The starting design is a nanobody modelled against a resolvase from Bacillota, with all three of its CDR loops resting on a largely helical face of the target.

Target sequence: MTKYGYARVSTASQSTKEQIQQLLENGVEKNIFSEKFTGTKRDRPKFNQLLDCLKPGDEIVVTELDRFARNTREALEIIEPLLDDNVTIKVLNLGTIENTSGE

Starting nanobody: QVQLVESGGGLVQAGGSLRLSCAASGSTFDYYSMGWYRQAPGKERELVAAISSAGRTEYADSVKGRFTISRDNAKNTVYLQMNSLKPEDTAVYYCNFRIGPIGFNPGGKHSYWGKGTPVTVSS

Predicted complex (target, then binder):
Amino acid sequence: MTKYGYARVSTASQSTKEQIQQLLENGVEKNIFSEKFTGTKRDRPKFNQLLDCLKPGDEIVVTELDRFARNTREALEIIEPLLDDNVTIKVLNLGTIENTSGE
Amino acid sequence: QVQLVESGGGLVQAGGSLRLSCAASGSTFDYYSMGWYRQAPGKERELVAAISSAGRTEYADSVKGRFTISRDNAKNTVYLQMNSLKPEDTAVYYCNFRIGPIGFNPGGKHSYWGKGTPVTVSS
């Protein structure tokens, strides 16, 4: 079981550093993927690298849901398949999302 | 609704080439792994080639050096260039799109499969 952190910002590195600090404070000691979002493309190389590392039982941690996806529909389209593969998603300002019906 | 459409299969002589294409409609698949599986009569479906959302590729040992996989995210399309074809490559080829690592839970309910395109390589 591995915890992965993901940080994404649309602006200066200051916001990214704050996200990384929150991830560290919540037990993500390694495996933090970070990238700057330009808002013009769907290309997310670090997020795609994170997806390549996943195994059943792993957890992804983000500070807020909008770091994970551009909108709620995109978030659900990513989250539902990951939950089905026993990947837990923790959103620090909301809580943990996991597949409770299929445990 | 998500639909995957394969094309490019057919009958070809040994040593020949074919290029398979698989296009998805109904959604955006930037975060998906894309791949090609094949199933010969009386055999189980096997992975031929796959390409992750990060661009990393995997190939079955039997096709390394002969087949090349690529993807075009703008078109939601995966391609398989098959060179130096052999009779043992004869099978129905299926494309597959799914989120997560290559080969991770291929029977999961969030996997999308094409209907298959037959490839026959005559000796």

Numbering runs sequentially along each chain, without an antibody scheme, and residues belong to the binder unless marked as the target's. In CDR1, Tyr31 lies against target Phe47, Leu51 and Ile78 and hydrogen bonds to target Arg44 and Glu74. In CDR2, Ser52 and Arg56 hold target Asp52. CDR3 sets Ile99 on target Ile78 and Pro81, while Arg98, Lys109 and His110 meet an acidic stretch formed by target Glu80, Asp84 and Asp85.

All structures and outcomes here are computed predictions, untested by experiment. Each variant is built on the best design so far, the incumbent, and compared with it.

## Variant 1: R98E

R98E leaves predicted affinity about the same. Arg98 forms a salt bridge with target Asp85, whereas glutamate finds no lasting partner. Reversing a charge beside an acidic patch looks costly, but contacts also shift elsewhere, with Asn105 settling against target Asp85, and these shifts may compensate. Arg98 stays.

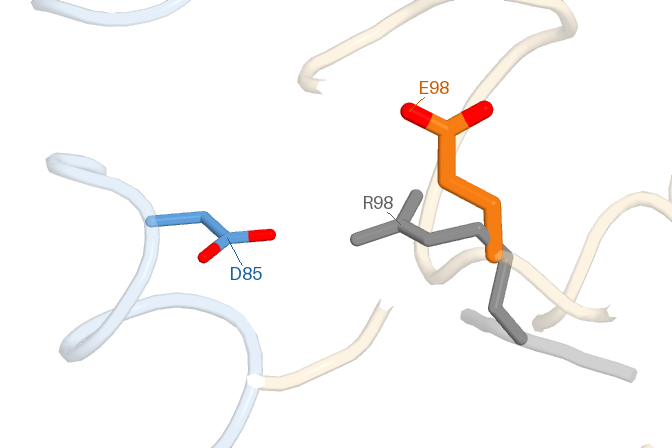
R98E beside target Asp85, with the old side chain gray, the new one orange and target residues blue. The close-ups each come from a single predicted structure, whose polar contacts are dashed; the text goes by what most predictions agree on, which may be fewer bonds.

## Variant 2: Y31K and G100S

Together, Y31K and G100S underperform badly in silico. The variant cannot be placed reliably, so its contacts are unknown. Lysine would bring a charge to the hydrophobic patch under Tyr31, and serine adds a side chain where Gly100 grazes target Leu51. Either could be responsible.

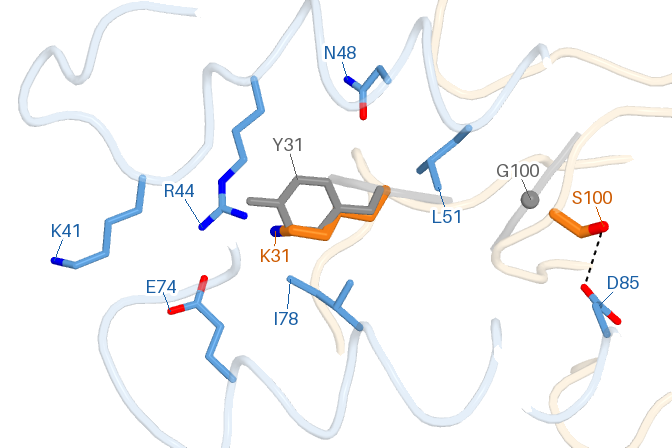
Y31K and G100S, with target Arg44, Leu51, Glu74 and Ile78.

## Variant 3: G100E

With G100E, predicted affinity decreases sharply, and no dependable binding geometry emerges. Gly100 makes almost no contact, so its value may lie in its small size or in the backbone shapes it allows CDR3. Glutamate also adds negative charge near an acidic surface.

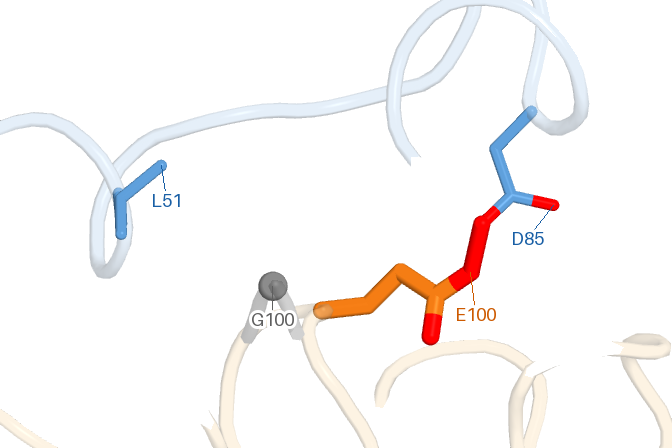
G100E near target Leu51 and Asp85.

## Variant 4: D30Q

The calculation favors D30Q. In CDR1, Asp30 rests against target Arg42, while glutamine only brushes target Arg42, Asp43, Arg44 and Asn48. Elsewhere, Thr28 gains contact with target Glu77, and Ser53 hydrogen bonds to the backbone of target Asn48. Shedding a negative charge may help the loop settle on this acid-rich face. The variant becomes the incumbent.

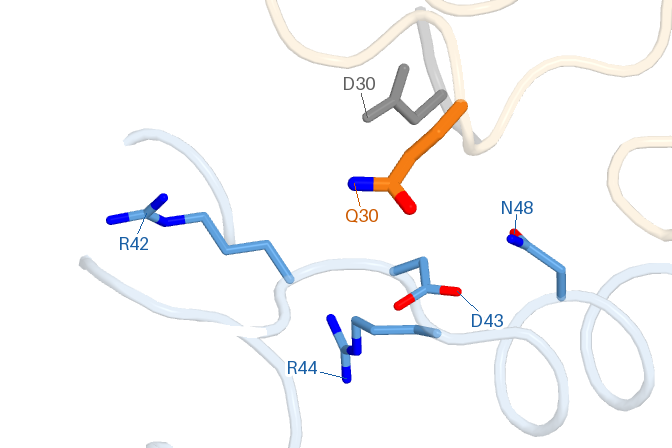
D30Q alongside target Arg42, Asp43, Arg44 and Asn48.

## Variant 5: F104W

F104W performs on a par with the incumbent in silico. At this CDR3 position, both rings touch target Leu54, Lys55, Pro56, Asp85 and Val87. The larger tryptophan reaches no new partner, and Phe104 stays.

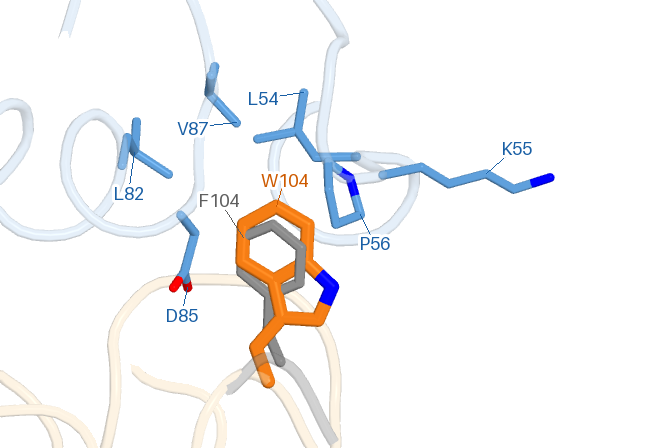
F104W with target Leu54, Lys55, Pro56, Asp85 and Val87.

## Variant 6: S52I and P101F

The pairing of S52I and P101F is strongly disfavored by the calculation, which yields no trustworthy pose. Isoleucine cannot reproduce the hydrogen bond from Ser52 to target Asp52. Phenylalanine replaces a compact, rigid proline lying against target Asp52 and Leu54. Lost polarity, crowding or an altered loop could each contribute.

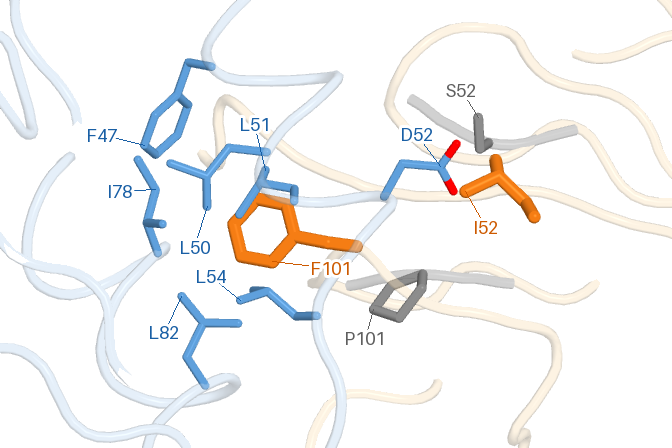
S52I and P101F laid onto the incumbent's pose, near target Leu51, Asp52 and Leu54.

## Variant 7: F104Y

Predicted affinity is essentially unchanged by F104Y. Of the target residues that phenylalanine touches, tyrosine keeps only Pro56, which suggests that broad packing at position 104 contributes little. The incumbent stands.

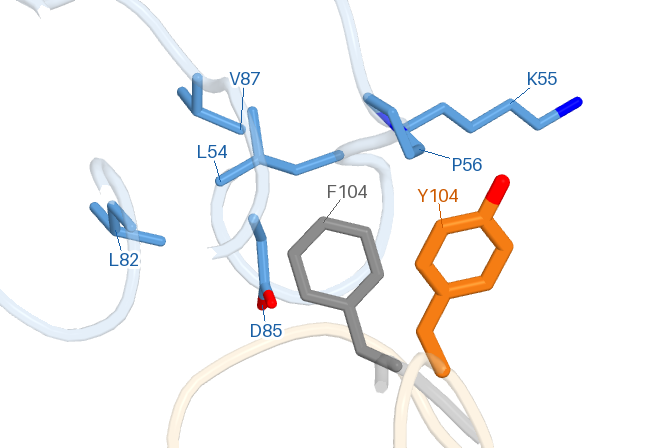
F104Y with target Leu54, Pro56, Asp85 and Val87.

## Variant 8: F104L and H110K

F104L combined with H110K outperforms the incumbent in silico. Leucine keeps a smaller footprint, on target Pro56 and Asp85. Lys110 gives up histidine's hydrogen bond to target Asp84 and forms a salt bridge with target Glu80, while Arg98 and Asn105 now engage target Asp84. An added positive charge plausibly suits this acidic helix, although neither mutation is tested alone. Both are carried forward.

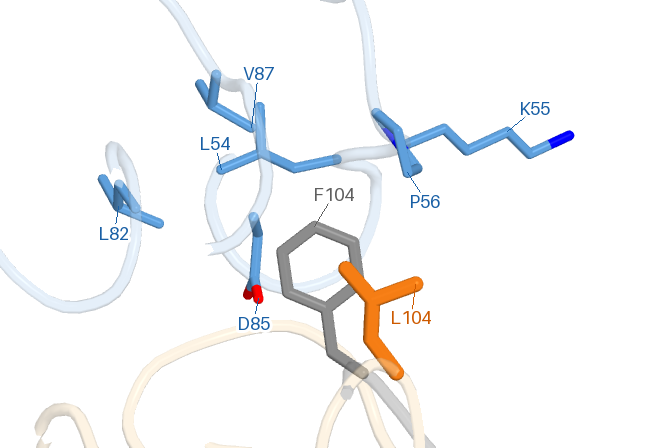
F104L among target Leu54, Pro56, Leu82 and Asp85.

## Variant 9: I99R

I99R causes a large decrease in predicted affinity and leaves the binding position uncertain. Ile99 sits on target Ile78 and Pro81, a nonpolar spot amid the acidic residues. A long, charged arginine probably fits poorly there, however attractive the surrounding charge.

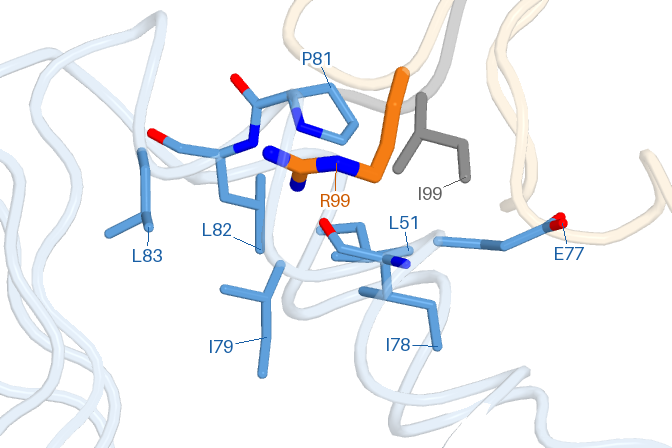
I99R overlaid on the incumbent's pose, with target Leu51, Ile78, Pro81 and Leu82.

## Variant 10: M34K

Predicted affinity increases with M34K. Neither methionine nor lysine makes lasting target contact from this CDR1 position, so direct contacts do not explain the gain. The effect may be indirect: Gln30 now hydrogen bonds to target Asn48 and the backbone of target Arg44, and Ile99 reaches target Leu82. Lys34 joins the incumbent.

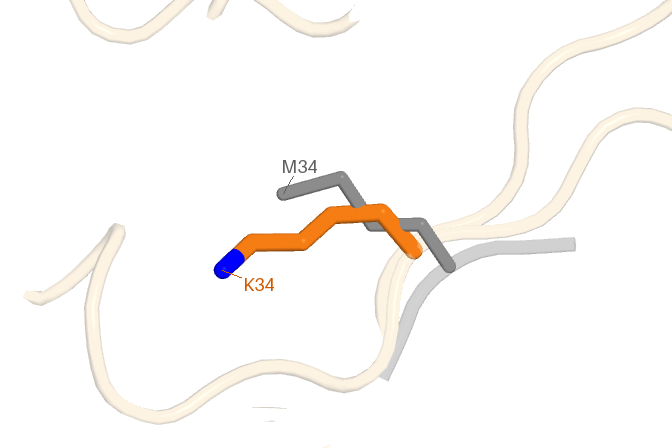
M34K, with no target residue close enough to draw.

## Variant 11: I99P and K110Y

The variant carrying I99P and K110Y underperforms by a wide margin in silico. Ile99 spans target Leu51, Ile78, Pro81 and Leu82, of which proline retains only Pro81. Tyr110 still lies along the helix but lacks lysine's salt bridge, which in this incumbent goes to target Glu77. Hydrophobic packing and charge pairing suffer together, so their costs cannot be separated.

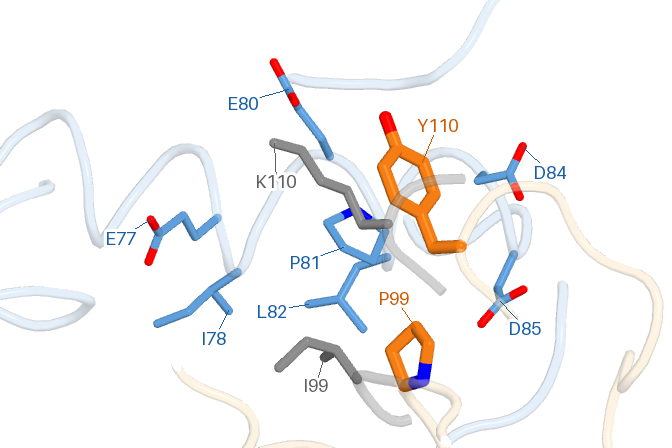
I99P and K110Y against target Glu77, Ile78, Glu80, Pro81 and Asp84.

## Variant 12: Y31F and P101V

The calculation disfavors Y31F with P101V. Phenylalanine preserves the ring's packing but loses the hydrogen bond to target Arg44. Valine keeps proline's contact with target Leu54 and adds a backbone hydrogen bond to target Asp85. The missing hydroxyl is a plausible cause, but so is a less rigid CDR3.

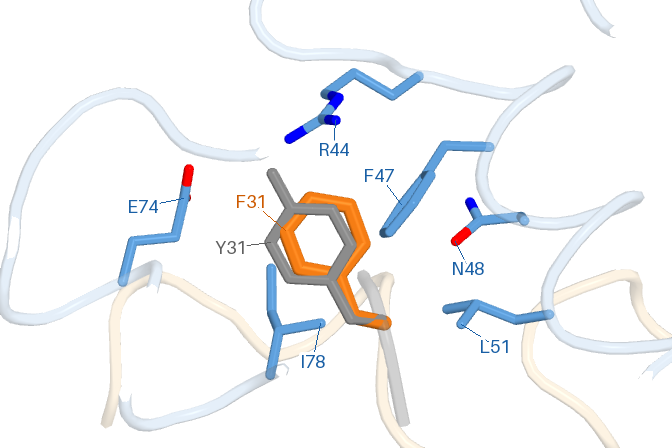
Y31F with target Arg44, Phe47, Leu51, Glu74 and Ile78.

## Variant 13: Y31N

Y31N underperforms in silico. Asparagine hydrogen bonds to target Arg44 and Asn48 but gives up the ring's packing, including that on target Phe47, Leu51 and Ile78. Neighboring Gln30 also loses its hydrogen bonds. Polar contacts alone seem a poor substitute for covering this hydrophobic patch.

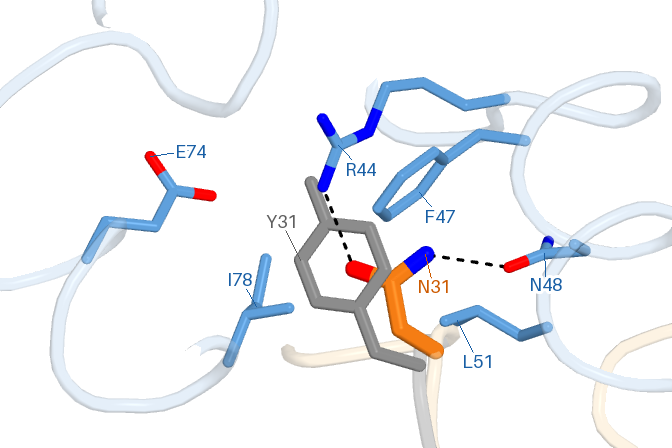
Y31N with target Arg44, Phe47, Asn48, Leu51 and Ile78.

## Variant 14: S52Y

With S52Y, predicted affinity decreases. Tyrosine still touches target Asp52 but lacks serine's hydrogen bond to it, and the salt bridge from Arg56 disappears as well. New hydrogen bonds from Ser53 to the same aspartate apparently fall short of compensating. The bulky ring probably disturbs a compact polar cluster.

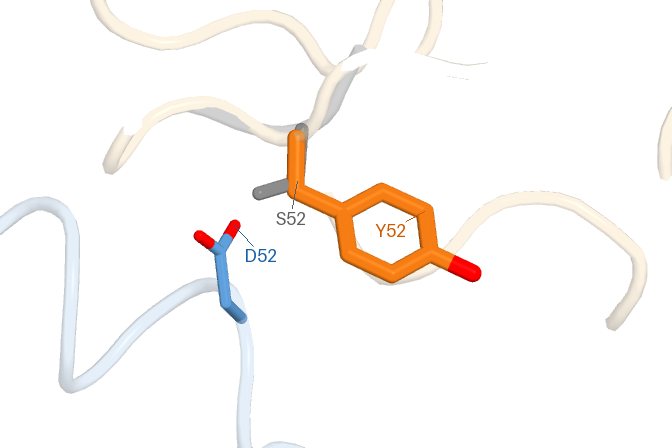
S52Y next to target Asp52.

## Variant 15: R98N and I99L

R98N plus I99L is heavily disfavored by the calculation. In the incumbent, Arg98 pairs with target Asp84 and Asp85 and hydrogen bonds to the backbone of target Pro81; the shorter, neutral asparagine holds none of them. Leucine keeps most of isoleucine's packing but misses target Leu51. Position 98 shows the larger loss of contacts, yet R98E is tolerated in the starting design, so leucine cannot be ruled out as a cause.

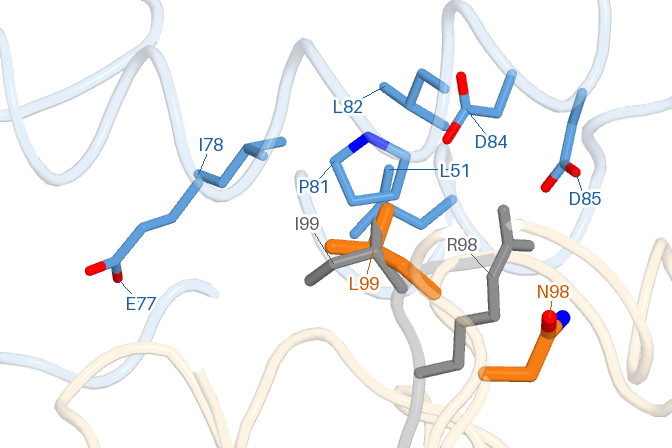
R98N and I99L with target Leu51, Ile78, Pro81, Asp84 and Asp85.

## Variant 16: Q30D and R98N

Combining Q30D with R98N decreases predicted affinity steeply. Aspartate only skims target Arg42 and Asn48, losing glutamine's hydrogen bonds, and Asn98 again has no stable partner. Arg98 may matter more now that it also reaches target Asp84, but this variant undoes the favorable D30Q too, so the blame remains uncertain.

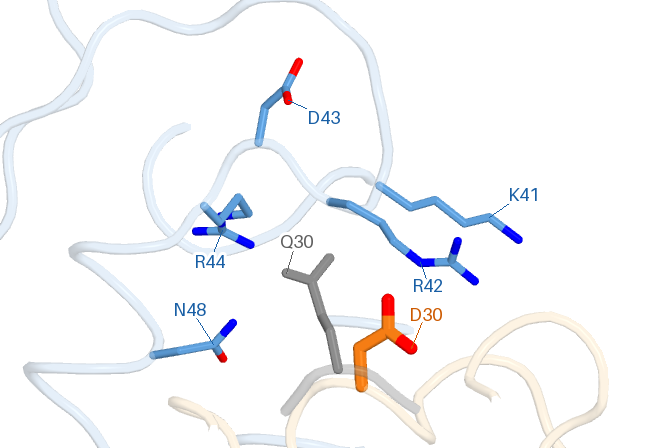
Q30D beside target Arg42, Asp43, Arg44 and Asn48.

## Variant 17: Y32L

Y32L is disfavored by the calculation. Tyr32 in CDR1 hydrogen bonds to target Glu77, while leucine makes no persistent contact. The salt bridge from Lys110 to that glutamate also goes, along with some of Gln30's hydrogen bonding, suggesting that tyrosine supports a wider polar network.

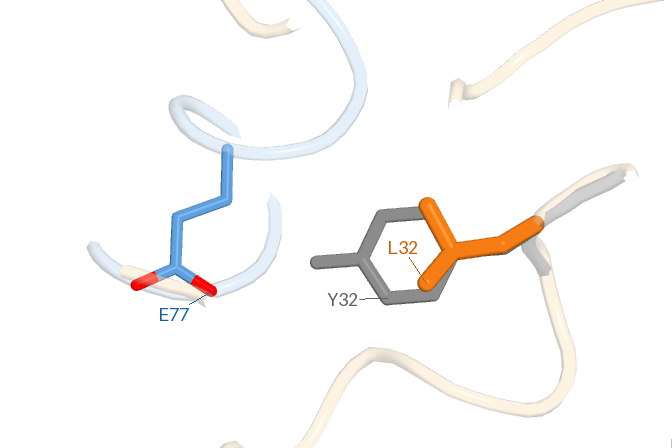
Y32L near target Glu77.

## Variant 18: Q30H and K110V

Q30H and K110V together greatly underperform the incumbent in silico. Histidine keeps the hydrogen bond to the backbone of target Arg42 but not those to target Arg44 and Asn48. Valine still touches target Glu80 and Pro81 but cannot form a salt bridge with target Glu77, which also loses its hydrogen bonds from Tyr32 and Tyr112. Either mutation could account for the drop.

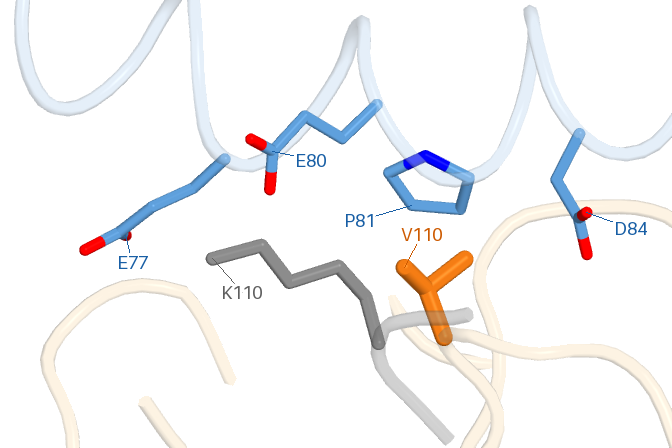
K110V with target Glu77, Glu80, Pro81 and Asp84.

## The final design

The best design is variant 10, which carries D30Q, M34K, F104L and H110K. It far outperforms the starting nanobody in silico, and its interface is predicted with confidence.

Final sequence: QVQLVESGGGLVQAGGSLRLSCAASGSTFQYYSKGWYRQAPGKERELVAAISSAGRTEYADSVKGRFTISRDNAKNTVYLQMNSLKPEDTAVYYCNFRIGPIGLNPGGKKSYWGKGTPVTVSS

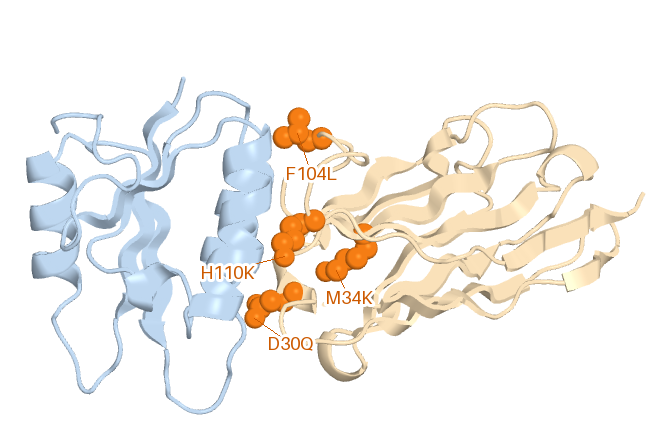
The final complex, with the target pale blue, the binder pale orange and side chains that differ from the start as orange spheres.

## What this target wants

The predictions favor a hydrophobic center surrounded by polar and positively charged side chains. Tyr31 and Ile99 form that center, covering target Phe47, Leu51, Ile78, Pro81 and Leu82. Position 31 appears to want an aromatic ring, possibly with its hydroxyl, and position 99 a branched nonpolar side chain.

Along the acidic helix, the favored design sets Arg98 against target Asp84 and Asp85, and Lys110 and Tyr32 against target Glu77, although the case for those positive charges rests on paired mutations. Glutamine is preferred to aspartate at position 30, and a small hydrogen-bonding serine at 52 suits target Asp52. Lys34 helps without steady contact, while position 104 accepts several large, mostly nonpolar side chains.

The calculations argue against putting charge into the hydrophobic center, replacing Gly100, crowding position 52 or stripping the partners from target Glu77. Positive charge looks useful on this target, provided it stays clear of the nonpolar patch.